Editing a minibinder against a colicin D immunity protein domain

The target was a colicin D immunity protein domain-containing protein from Sporomusaceae, possibly just one domain of it.

Target sequence: MTAAAEKLKAICLDFLNQKIDLFDYLEAFAETYAEVEDALNDEEYEVFDQISEDNGMAIFADAEYDADFALSEEELREQVAQHLAALG

Starting binder: SEEELIEEAKELLKEIDEAIDKISELMKKEGIKGHEEKAKRVKELVRESPYTMSVREVKKEMRKILPEKYVFRVSALYRRLKKIMDELVKLQ

Predicted complex (target, then binder):
């Protein structure tokens, strides 16, 4: 696993283990992903880009038009765990 | 079956077009100029890309067209479409 993927995985695990709250997680993941995205291999990119998409649905939900796509914090934890399992 | 995958792809493309149309209306309400042309470009990208570009490449192109908050909605559906198209290639 690349060093880039190790950094992102550690942030996700801290969120799943409730060591950081939702807003700290979203901020840390976004900052780190912007820094390391280009260093991910294709398999790692597929996993972490899907997590980034799920995070976006938690951050950017527009209640007027996006109610069907909004993720609660609990739903986000489920999706993050599911995607991390794909890394093995 | 191949027929089931083709029907799923058609339904998903319809969902993608509907999502893009909704995004165009949201961009219009926000005062973003060229919202209809941006929607057209994204629809063209979705149709032209499945056999020639990776999801990574498509998402990079979408970011040039749409605000980031809308990219997530299209790319999530597109990723599902790409998986179906990859399965159809395996059946041939």
């Amino acid at each position: 696993m690349t060093a880039a993927a190790e950094k992102l995985k550690a942030i996700c695990l801290d969120f799943l283990n409730q060591k950081i709250d939702l807003f700290d997680y979203l901020e840390a993941f976004a900052e780190t992903y912007a820094e390391v995205e280009d260093a991910l291999n294709d398999e790692e990119y597929e996993v972490f880009d899907q997590i980034s998409e799920d995070n976006g649905m938690a951050i950017f939900a527009d209640a007027e038009y996006d109610a069907d796509f909004a993720l609660s914090e609990e739903e986000l934890r489920e999706q993050v765990a599911q995607h991390l399992a794909a890394l093995g | 079956s191949e027929e089931e995958l083709i029907e799923e792809a058609k339904e998903l493309l319809k969902e993608i077009d509907e999502a893009i149309d909704k995004i165009s209306e949201l961009m219009k309400k926000e005062g973003i100029k060229g919202h209809e042309e941006k929607a057209k470009r994204v629809k063209e990208l979705v149709r032209e890309s499945p056999y020639t570009m990776s999801v990574r490449e498509v998402k990079k192109e979408m970011r040039k067209i749409l605000p980031e908050k809308y990219v997530f909605r299209v790319s999530a559906l597109y990723r599902r479409l790409k998986k179906i198209m990859d399965e159809l290639v395996k059946l041939q």

All structures and binding effects were computed predictions, not measurements.

Under V55A/R79Y, the binder's predicted affinity moved downward from the starting baseline. R79, on binder helix 4, had formed salt bridges with target E46, D49 and E53, while V55, on helix 3, only grazed E46. The design could not be placed reliably. Losing a positive charge beside those acids was a plausible cause, though neither edit was tested alone.

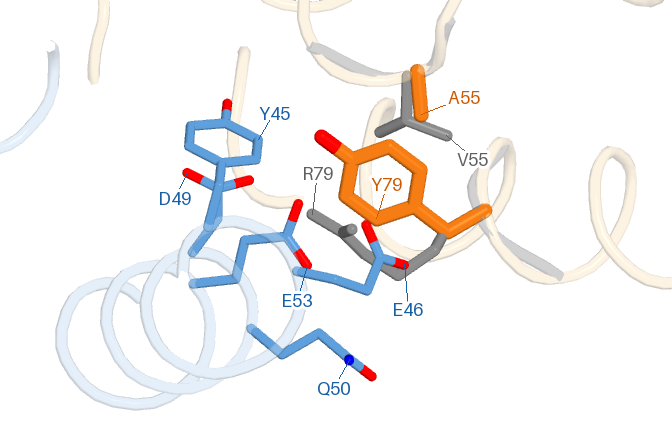
R79Y/V55A near target Y45, E46, D49, Q50 and E53, with old side chains gray, new ones orange and target residues blue. Each close-up shows one of several predicted models, with close polar atoms joined by dashes; a bond that most other predictions lack is treated as absent in the text.

L26E/V55I/R79K was likely a setback, leaving the binding position uncertain. Lysine kept the charge at 79 but may have bridged the target's acids less well than arginine. On helix 1, glutamate also replaced a leucine that had rested against target Y65.

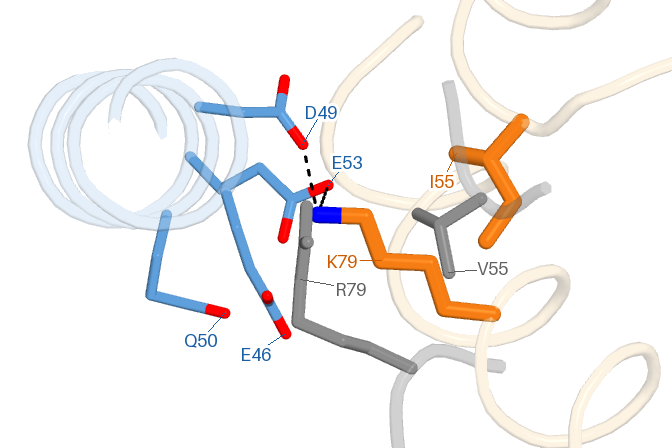
R79K/V55I near target E46, D49, Q50 and E53.

With L26E/F72K, the modelled interaction was about as strong as before, and the baseline stayed. On helix 4, K72 traded phenylalanine's packing against target E53, G56 and F60 for a hydrogen bond to S52. Binder residues 26, 69 and 73 also lost packing, while K22 gained a salt bridge to target D66. The polar gains may have offset the losses.

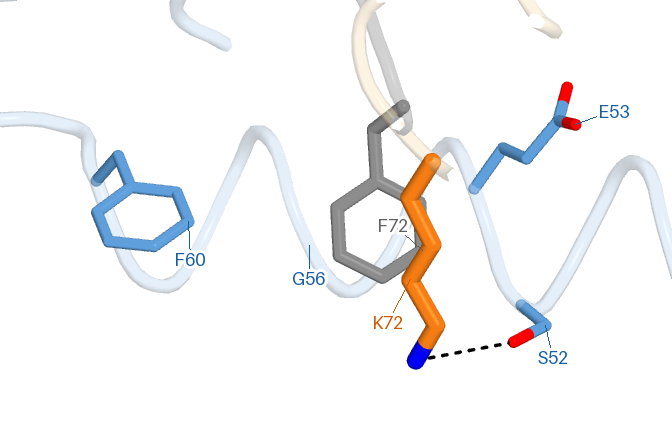
F72K beside target S52, E53, G56 and F60.

Under K22R/R56K/R73Y, computed affinity fell, and no dependable pose emerged. K22 had hydrogen-bonded to the target backbone at Y65, and R56 at E37 and L40. Tyrosine could not keep R73's salt bridge to target D66, but any of these edits could have mattered.

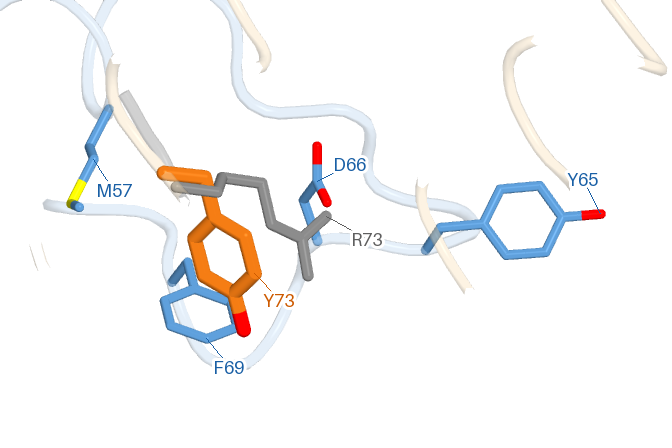
R73Y beside target M57, Y65, D66 and F69.

K29Q/A76P was likely an improvement and became the baseline. Q29, on helix 1, gave up lysine's contacts with target E64 and Y65. On helix 4, P76 nestled against target E53 and M57, which alanine had only brushed. Proline often strains a helix, but here its ring may have supplied useful packing.

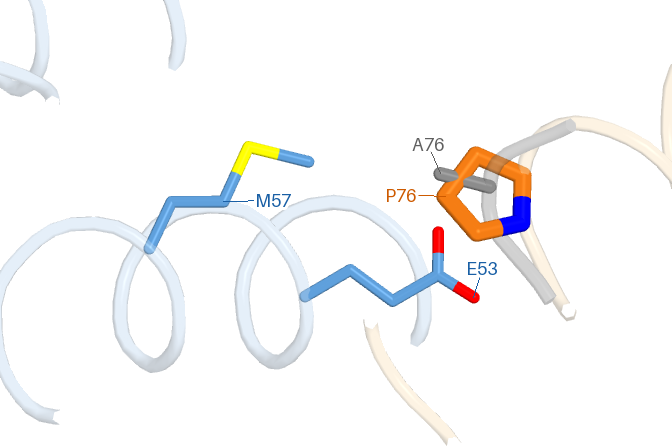
A76P beside target E53 and M57.

Due to F72E/S75A, the predicted interaction was severely undermined, with no reliable placement. F72 had lain against target G56 and F60, and S75 had hydrogen-bonded to target E53. Removing both the ring and the hydroxyl perhaps left helix 4 poorly anchored.

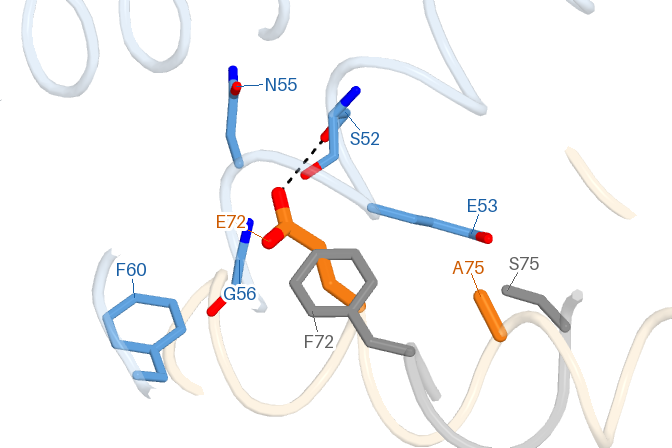
F72E/S75A near target S52, E53, N55, G56 and F60.

Under F72E/R80I/D86M, expected affinity moved upward, giving a new baseline in a shifted pose. E72 met target A30 and hydrogen-bonded to S52. Further along helix 4, I80 reached target F69, where arginine had lacked a steady partner; position 86 remained unengaged. Binder K22 and I23 settled against target F60, while R56 lost its backbone hydrogen bonds and its bridge to target D42. New packing on the target's aromatic rings may explain why F72E fared differently in this combination.

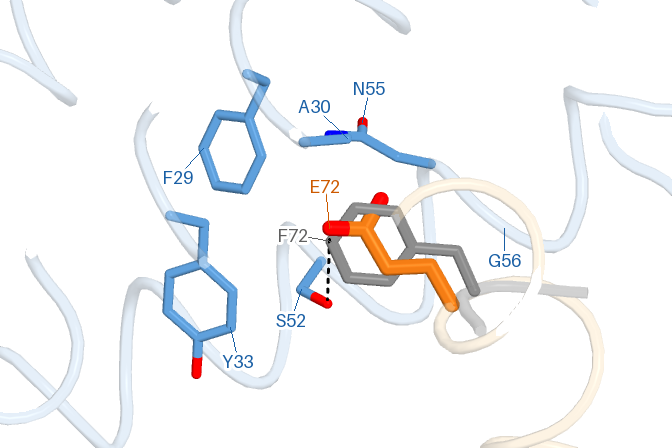
F72E among target F29, A30, Y33, S52, N55 and G56.

V55Y was likely a major setback, and the binder's position became uncertain. V55 had made no stable target contact, so lost contacts did not explain the result. Tyrosine may simply have been too bulky there.

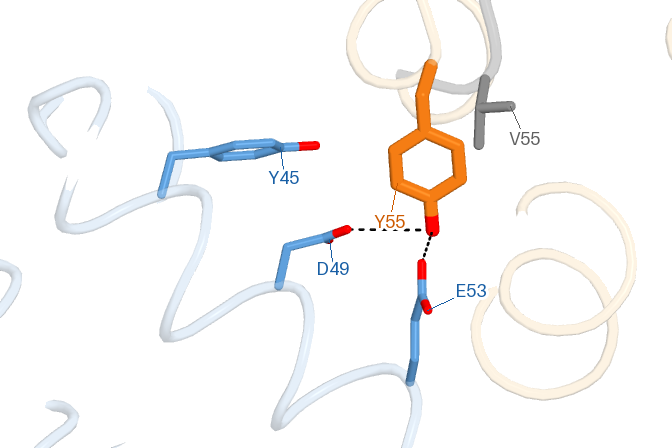
V55Y near target Y45, D49 and E53.

Due to K60L, the modelled interaction was greatly weakened, leaving no trustworthy pose. K60, on helix 3, had paired with target D38. Leucine cannot form that salt bridge, and this lone edit suggested that the pairing mattered.

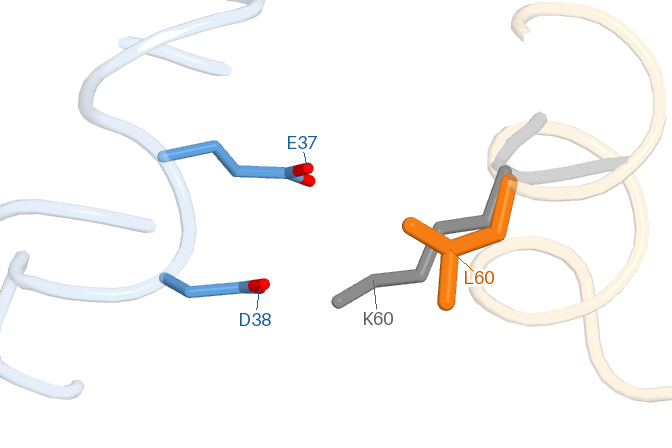
K60L beside target E37 and D38.

Under S75A/K82S, predicted affinity rose sharply, and both edits entered the baseline. A75 still lay against target E53 without serine's hydrogen bond, and binder K59 gained a salt bridge to E53. Position 82, on helix 4, had no lasting contact before or after. Removing the hydroxyl may have freed E53 for lysine, though S75A was never isolated and had earlier been part of a large loss on a different baseline.

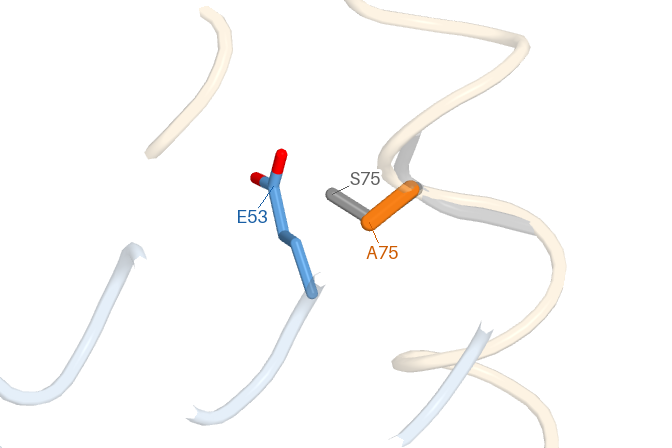
S75A beside target E53.

K22Y/R56M/R63L was likely a large step backward, with no convincing placement. K22 had bridged to target D62, and R56 and R63, both on helix 3, to target E37. The uncharged replacements could offer packing but no ion pairs, which probably suited this acidic surface poorly.

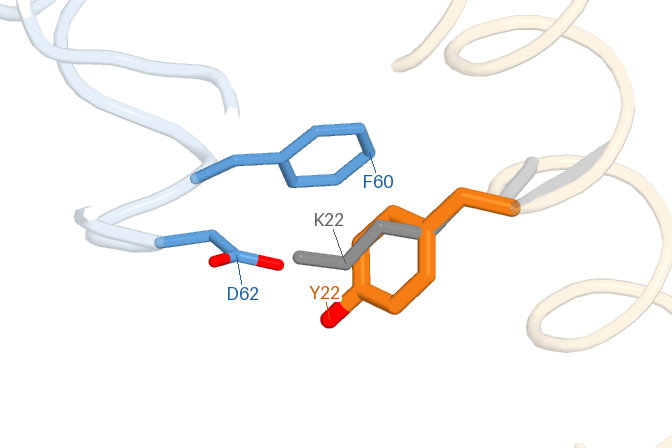
K22Y beside target F60 and D62.

Due to R63L/E72G, the computed interaction was badly undermined, and the pose was unresolved. Leucine removed the charge facing target E37. Glycine removed the side chain lying against target A30 and S52 and may have loosened helix 4. Their effects could not be separated.

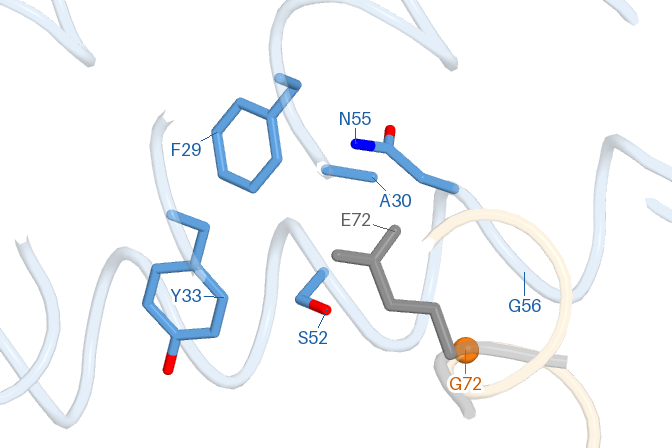
E72G among target F29, A30, Y33, S52, N55 and G56.

Under K59E/L77Q, expected affinity dropped steeply, with no dependable pose. K59, on helix 3, had paired with target D49 and E53, which glutamate would be expected to repel. On helix 4, polar glutamine replaced a leucine touching target F69, possibly adding to the loss.

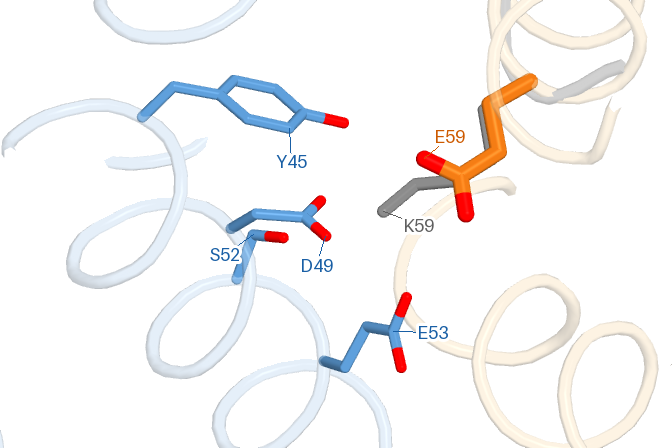
K59E near target Y45, D49, S52 and E53.

E72R was likely a severe setback. Arginine hydrogen-bonded to target S52, including its backbone, but the pose shifted. Binder K22 and L26 left target F60, and R56 traded its salt bridge with target E37 for its original backbone bonds and D42 pairing. The longer side chain may have pushed the binder out of a better fit.

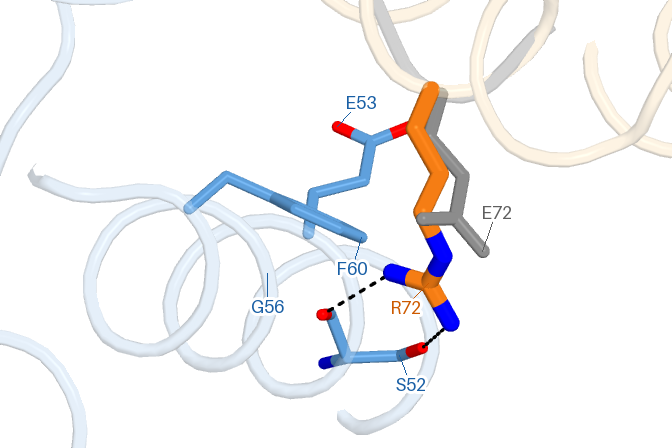
E72R beside target S52, E53, G56 and F60.

Due to E18D/K59V, the predicted interaction was much weaker, and the binder could not be positioned reliably. E18, on helix 1, had no consistent target partner, so the likelier cause was losing K59's bridges to target D49 and E53, this time without a charge reversal.

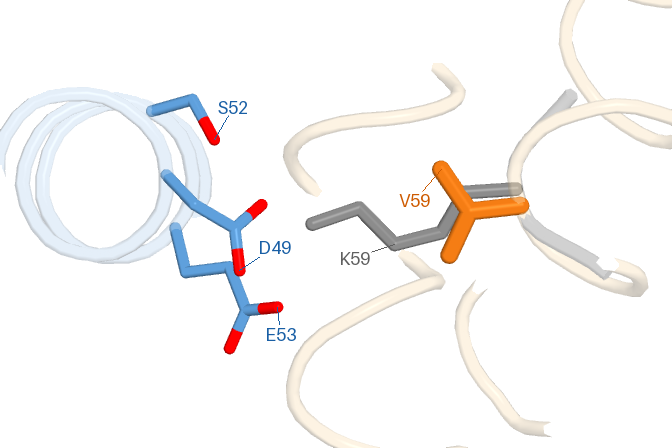
K59V near target D49, S52 and E53.

Under L77I, modelled affinity moved upward, and the edit was kept. Both side chains rested against target F69, so the contacts alone did not explain the gain. Isoleucine's branching may have fitted the ring more closely.

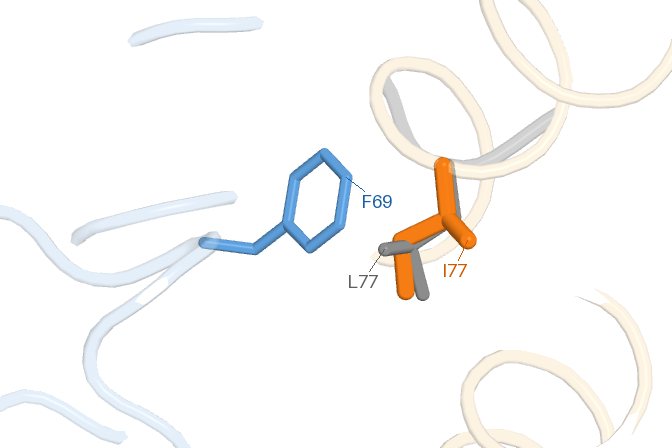
L77I beside target F69.

That design was the best overall, predicted to bind far better than the start, with a confidently modelled interface. It carried K29Q/F72E/S75A/A76P/L77I/R80I/K82S/D86M.

Final binder: SEEELIEEAKELLKEIDEAIDKISELMKQEGIKGHEEKAKRVKELVRESPYTMSVREVKKEMRKILPEKYVERVAPIYRILSKIMMELVKLQ

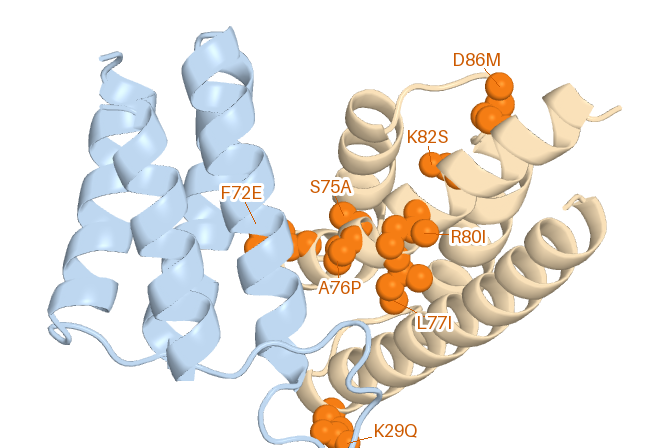
The final complex, with the target pale blue, the binder pale orange and side chains differing from the start as orange spheres.

The predictions favored nonpolar packing around the target's aromatic rings: binder L12, P76, I77 and I80 against target F69, and I23 and L26, alongside K22, against target F60. Binder R73 touched both rings. They also favored positive side chains facing the target's acids: K59 and R79 at D49 and E53, R56 and R63 at E37, K60 at D38, and K69 at E27. In the final pose, a small alanine suited binder position 75, and glutamate at 72, beside target A30 and S52, fared far better than arginine despite the target's acidity.

The predictions argued against tyrosine at binder position 55, leucine at 60 and, from combined edits only, removing the other positive charges that faced the target on helices 3 and 4. These preferences depended on context: E72 and A75 fared very poorly when first introduced together, yet both belonged to the best design.